Scientist: The target is an anti-sigma factor antagonist: MNMNKNEKFTATTQVENGTCTVYLRGELDLSVAQDFRQVMEPLAVNEKQDLVMNLKDLKYIDSTGIGILLSILKTRHGMAAGFLVTEVPDQIQKLFDMTGIAKFFAAQENTQ
The starting binder is a nanobody, numbered sequentially rather than by an antibody scheme: EVQLVESGGGLVQAGGSLRLFCAASGFTSSTGPMSWLRQAPGKRREWVALIRGNDRTFYADSVKDRFTISRDNAKNTVSLQMNSLKPEDTAIYFCARSATSSPVVWENLFPYWGQGTQVTVSS

Modelled complex:
């Protein structure tokens, strides 16, 4: 199952050995957010698969896109289901550091 | 005191194999998620492999089918078997661990890290 807008943003899935890897490419913002949510919703709740978000080719993300990723993270955490975010470009990682994603993970590490 | 110590690095010819070890001490649980990451000269650190407390494993696309991560809970160690090594695998390899058993992993957000072990693959 793939999301492909042919111009701005694509989300391509590959399932192998119980792992679903989603490759994000291009610009993830409000204009594609509804379609991206719809593609991701069934993947996020699938506890039979581990979910990997590969951001290698992601060029841009705004607050709407970050909100979607955090929603997926919270869903997977609540289900105790595997969720990995990998190959984050430097520019995107710096944005994640500034927006409090690191603070969210720090709170998780401090729980008993 | 929590410590992670990597070992097993060295110089190897392309096509060869190495096995890295990560010894963990000071943790109250032996089952937290553990990862290998690597940093090549002039590049940012990249994730290589992860093993969760339930022993499920995950690999970066670039090492899939060549590298195998495994855990020995009796020795409180995690290892990385690296086969079919290529010059582009040359890097400092770090092990990293979470303090909790959470299955959620965000690249480079592990609170505990070792000092690294050098792997050099020559052609």
Where do they meet?

Colleague: The binder's CDR3 pairs backbone to backbone with target strand residues Phe83 and Val85 and rests against neighbouring hydrophobic helices. CDR2 covers target Leu84 and forms salt bridges with target Asp50. All structures and binding changes here are computed, not measured.

Scientist: Binder Leu109, in CDR3, touches target Ala102 and Phe105. Would you expect p.Leu109Tyr to help engagement?

Colleague: Yes, it is predicted to help greatly, and this mutant becomes the current lead. Tyrosine keeps those contacts, adds target Phe96 and Ile101, and hydrogen-bonds to Gln93, Asp97 and nearby backbone. A ring with a polar tip probably suits this partly polar patch.

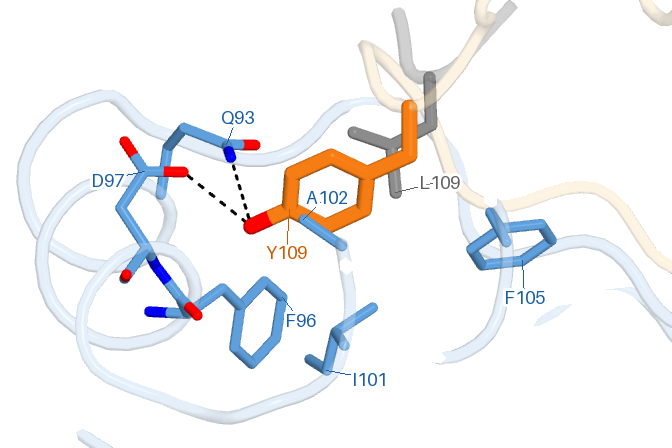
Substitution p.Leu109Tyr near target Gln93, Asp97 and Phe105, with the old side chain gray, the new orange and target residues blue. Here and below, any dashes link polar atoms that lie close in one sampled model; only those that persist from model to model count as bonds in the text.

Scientist: Binder Val104, also in CDR3, lies against target helix residues Arg76 and His77. Should I prioritize p.Val104Thr?

Colleague: No, predicted binding falls sharply. Threonine instead meets target Leu73 and Phe105, where its hydroxyl may be buried without a partner.

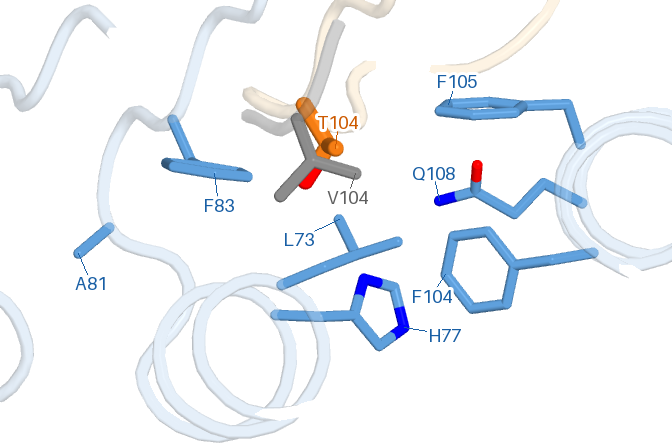
Substitution p.Val104Thr near target Leu73, His77 and Phe105.

Scientist: Would binding be better or worse after p.Val104Ser, replacing that same valine?

Colleague: Much worse, by prediction. No reliable bound arrangement emerges, so lost hydrophobic contact is only a guess.

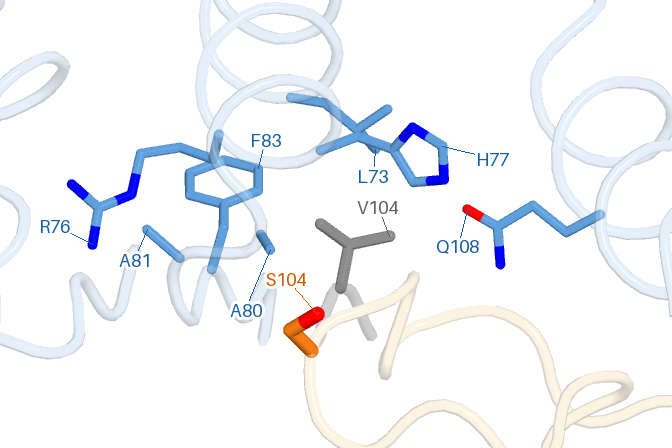
Substitution p.Val104Ser, overlaid on the earlier pose, near target Arg76 and His77.

Scientist: Binder Trp106 nestles among target Leu69, Leu70, Leu73, Val85, Phe96, Ile101 and Phe105. Say what p.Trp106Met does to the interaction.

Colleague: Nothing notable; the modelled interaction holds, and tryptophan stays. Methionine loses the leucines but reaches the rest, apparently filling enough of the pocket.

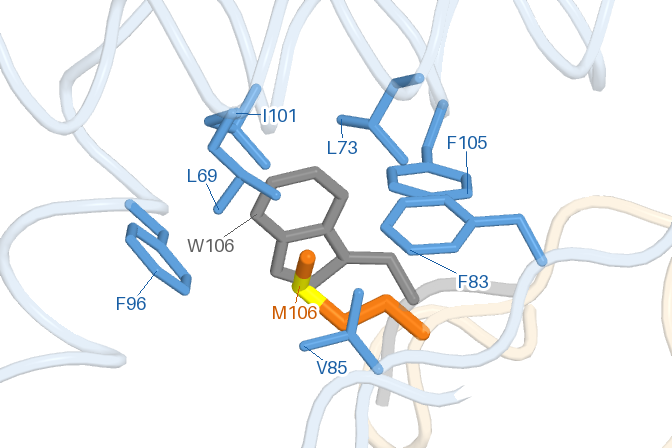
Substitution p.Trp106Met near target Val85, Phe96 and Ile101.

Scientist: Binder Asn54, in CDR2, has no stable contact. Binder Glu107 pairs with target Val85, touches Thr86, and hydrogen-bonds to the backbone of Glu87 and Val88. Is p.Asn54Asp + p.Glu107Ala a gain or a loss?

Colleague: A predicted gain, and both enter the current lead. Aspartate finds no steady partner, and alanine keeps only the backbone pairing. Removing negative charge beside target Glu87 may help, though this mutant cannot separate the substitutions.

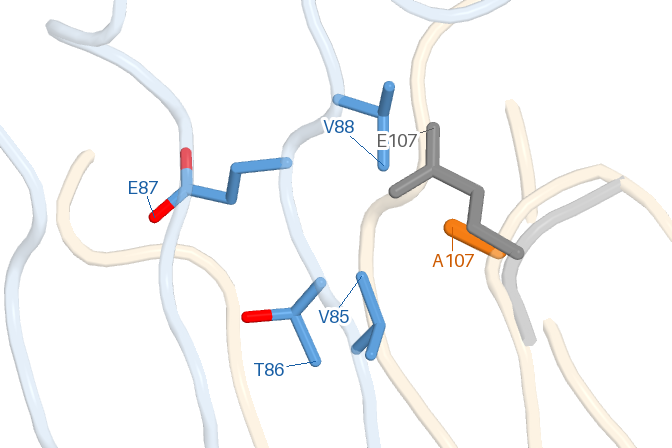
Substitution p.Glu107Ala beside target Val85 through Val88.

Scientist: Binder Val105 makes backbone bonds to target Phe83 and Val85 and leans on Leu84. Verdict on p.Val105Trp?

Colleague: Strongly detrimental in the prediction. Those contacts persist, so they don't explain it. Perhaps beta-branched valine better supports the strand shape.

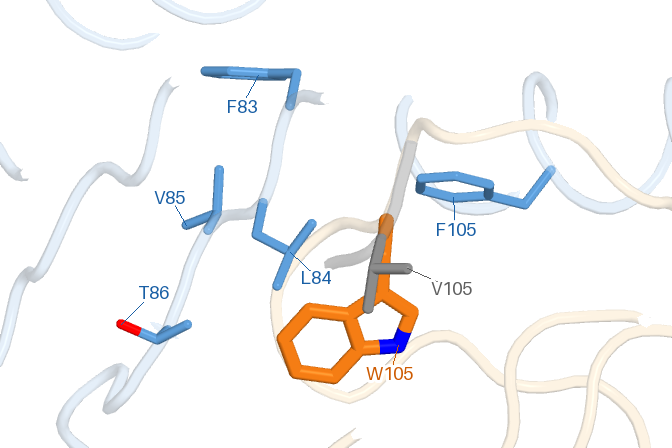
Substitution p.Val105Trp near target Phe83, Leu84 and Val85.

Scientist: Binder Asp55, in CDR2, has no lasting target contact. Would you expect p.Asp55Gly to help?

Colleague: No, predicted engagement seems unaffected, and aspartate stays. Glycine also lacks a partner, which probably explains the indifference.

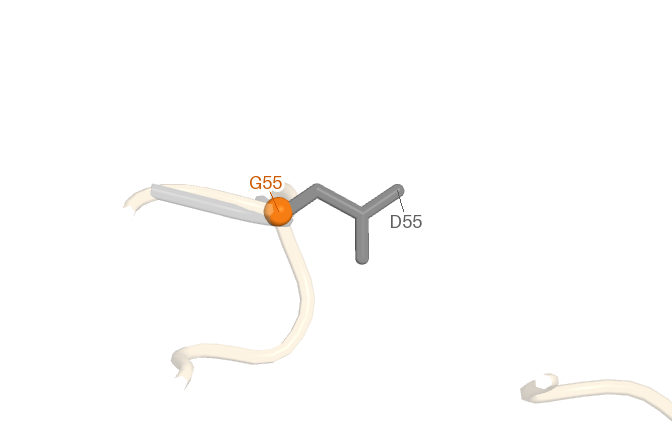
Substitution p.Asp55Gly, with no target residue close enough to draw.

Scientist: Back at binder Val105, against target Leu84, should I prioritize p.Val105Tyr?

Colleague: No, computed binding drops steeply. Again the backbone pairing and leucine contact survive, leaving the cause unclear, but large aromatics seem unsuitable here.

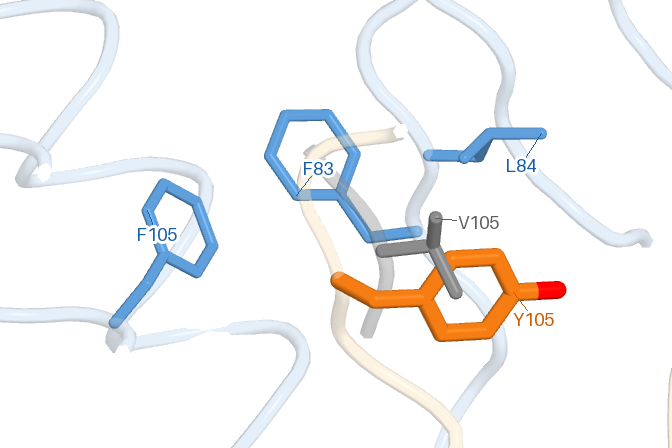
Substitution p.Val105Tyr near target Phe83, Leu84 and Phe105.

Scientist: In CDR3, binder Thr100 grazes target Gln108, and binder Ser102 brushes target His77 and Gln108. Better or worse after p.Thr100Gln + p.Ser102Phe?

Colleague: Neither; expected binding is similar, so the pair is not kept. Glutamine hydrogen-bonds to the backbone of target Thr111, and phenylalanine rests on target Gln108 and Glu109. Contacts so near the target chain's end may be worth little.

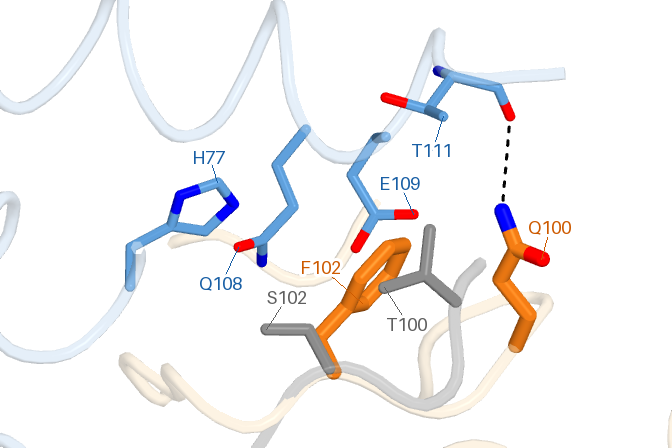
Substitutions p.Thr100Gln + p.Ser102Phe near target Gln108, Glu109 and Thr111.

Scientist: Binder Arg52 forms a salt bridge with target Asp50, and binder Val104 now touches target His77, Phe83 and Phe105. Say what p.Arg52Lys + p.Val104Asn does.

Colleague: It greatly loosens the predicted interaction, leaving the binder's placement uncertain. A polar residue replacing valine fits the earlier losses, but lysine could contribute too.

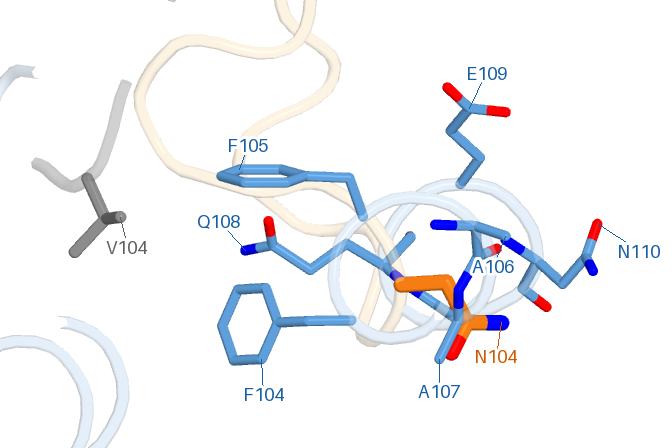
Substitution p.Val104Asn, overlaid on the earlier pose, near target Phe105 and Gln108.

Scientist: Binder Ala107 pairs with target Val85, while binder Tyr109 bonds to target Gln93 and Asp97 and covers Ile101, Ala102 and Phe105. Is p.Ala107Glu + p.Tyr109Leu a gain or a loss?

Colleague: A large predicted loss. Glutamate regains its bonds to the target loop, but leucine keeps only target Ala102 and Phe105. Lost tyrosine bonds and restored charge could both matter.

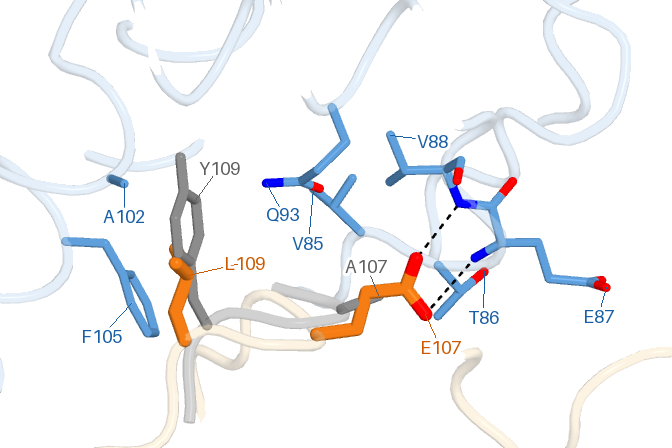
Substitutions p.Ala107Glu + p.Tyr109Leu near target Glu87, Gln93 and Phe105.

Scientist: Verdict on p.Tyr109Leu alone, replacing that same hydrogen-bonded tyrosine?

Colleague: Detrimental, as modelled. Leucine touches target Gln93 and Phe105 without hydrogen bonds. The loss is smaller than the double mutant's, suggesting that glutamate at binder position 107 carries its own cost.

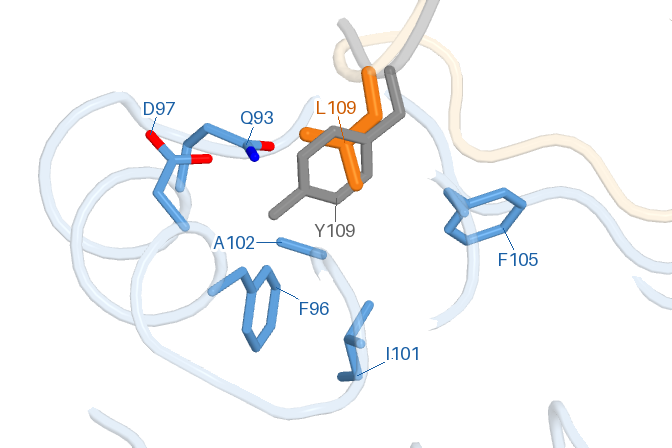
Substitution p.Tyr109Leu near target Gln93, Asp97 and Phe105.

Scientist: Binder Thr100 skims target Gln108, and binder Val104 sits against target His77, Phe83 and Phe105. Would you expect p.Thr100Leu + p.Val104Tyr to help?

Colleague: No, it is predicted to hinder engagement severely, with no dependable pose. Tyrosine may be too large for valine's niche, although neither substitution is isolated.

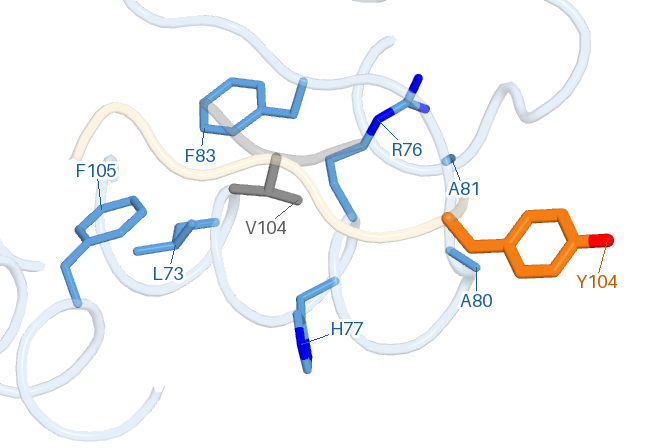
Substitution p.Val104Tyr, overlaid on the earlier pose, near target His77, Phe83 and Phe105.

Scientist: Given binder Tyr109's bonds to target Gln93 and Asp97, should I prioritize p.Tyr109Phe?

Colleague: No, predicted binding falls. Phenylalanine retains only target Phe105, suggesting that the ring needs a polar group.

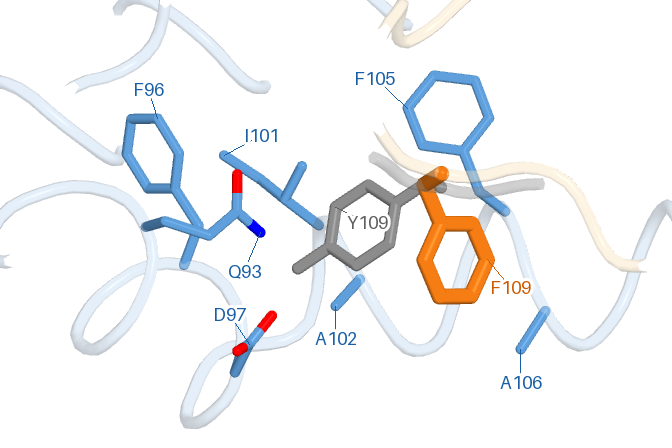
Substitution p.Tyr109Phe near target Gln93, Asp97 and Phe105.

Scientist: Binder Ala107 has just its backbone bond to target Val85. Better or worse after p.Ala107Val?

Colleague: Better, by prediction, and this mutant becomes the current lead. Valine itself only grazes target Val85, but binder Trp106 gains a hydrogen bond to target Gln93, and binder Asn108 settles against that glutamine. The benefit may come indirectly, through loop shape.

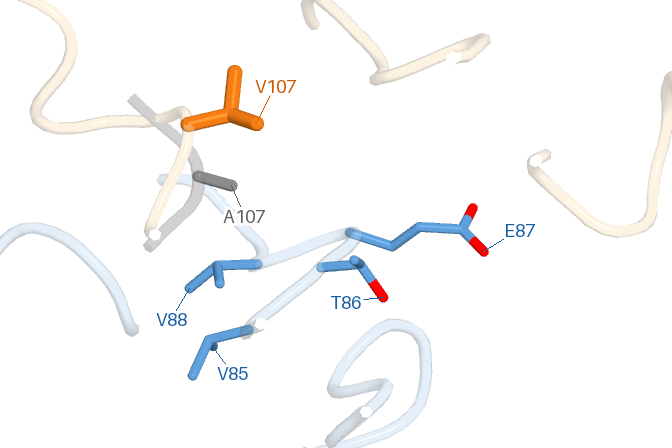
Substitution p.Ala107Val beside target Val85 through Val88.

Scientist: Binder Tyr109 still bonds to target Gln93 and Asp97 and touches Ala102 and Phe105. Say what p.Tyr109His does.

Colleague: Nothing notable; the computed interaction holds, and tyrosine stays. Histidine makes only glancing contact with target Gln93, Asp97 and Phe105, so its contacts don't explain the tolerance. A polar ring may matter more than particular hydrogen bonds.

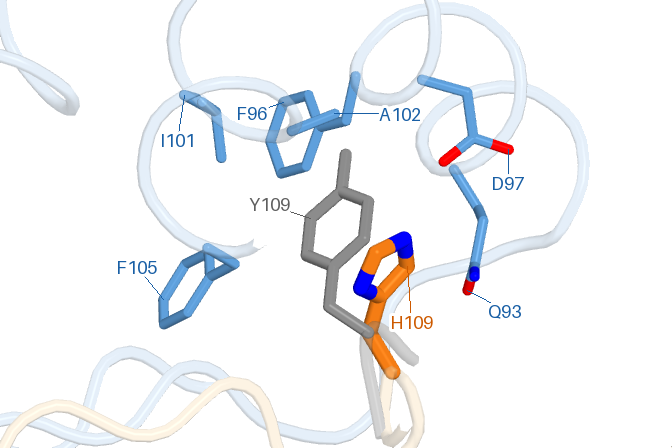
Substitution p.Tyr109His near target Gln93, Asp97 and Phe105.

Scientist: Binder Phe58, in CDR2, covers target strand residues Val52 and Leu84. Is p.Phe58Tyr a gain or a loss?

Colleague: A large predicted loss. Tyrosine keeps both contacts, adds target Thr19 and hydrogen-bonds to target Asp50, so the cause isn't evident. Burying the hydroxyl might cost more than its bond returns.

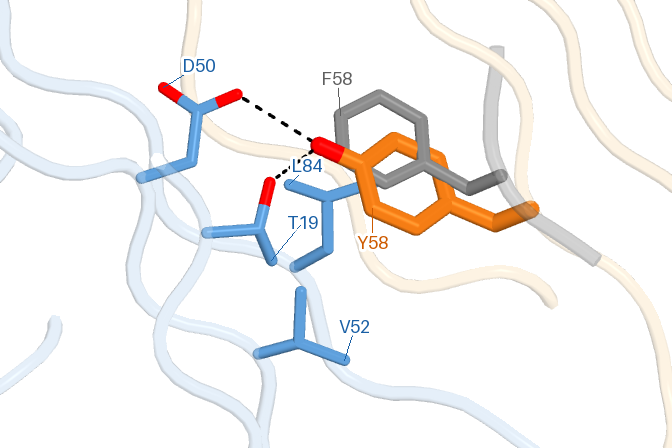
Substitution p.Phe58Tyr near target Thr19, Asp50, Val52 and Leu84.

Scientist: Which mutant ranks highest overall?

Colleague: The one carrying p.Asn54Asp + p.Glu107Val + p.Leu109Tyr, predicted to bind far better than the start: EVQLVESGGGLVQAGGSLRLFCAASGFTSSTGPMSWLRQAPGKRREWVALIRGDDRTFYADSVKDRFTISRDNAKNTVSLQMNSLKPEDTAIYFCARSATSSPVVWVNYFPYWGQGTQVTVSS

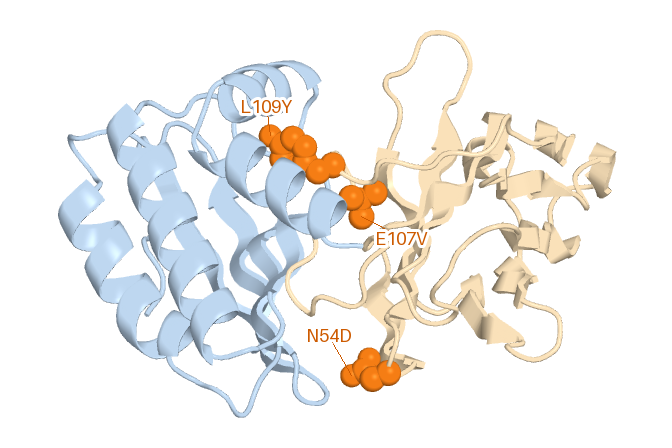
The whole final complex, with the target pale blue, the binder pale orange and side chains that differ from the start as orange spheres.

Scientist: What does this target want from a binder?

Colleague: The predictions favor a CDR3 that pairs with the target strand at Phe83 and Val85, with compact, hydrophobic valines at binder positions 104, 105 and 107. Binder position 106 suits a large hydrophobic residue, tryptophan or methionine, and 109 a polar ring, tyrosine or histidine, facing target Gln93 and Asp97. In CDR2, they favor keeping Phe58 over target Val52 and Leu84. Binder Arg52 and Arg56 pair with target Asp50, though neither is varied alone.

On the binder, the predictions argue against polar residues and possibly bulk at 104, large aromatics at 105, glutamate at 107, leucine or phenylalanine at 109, and tyrosine at 58.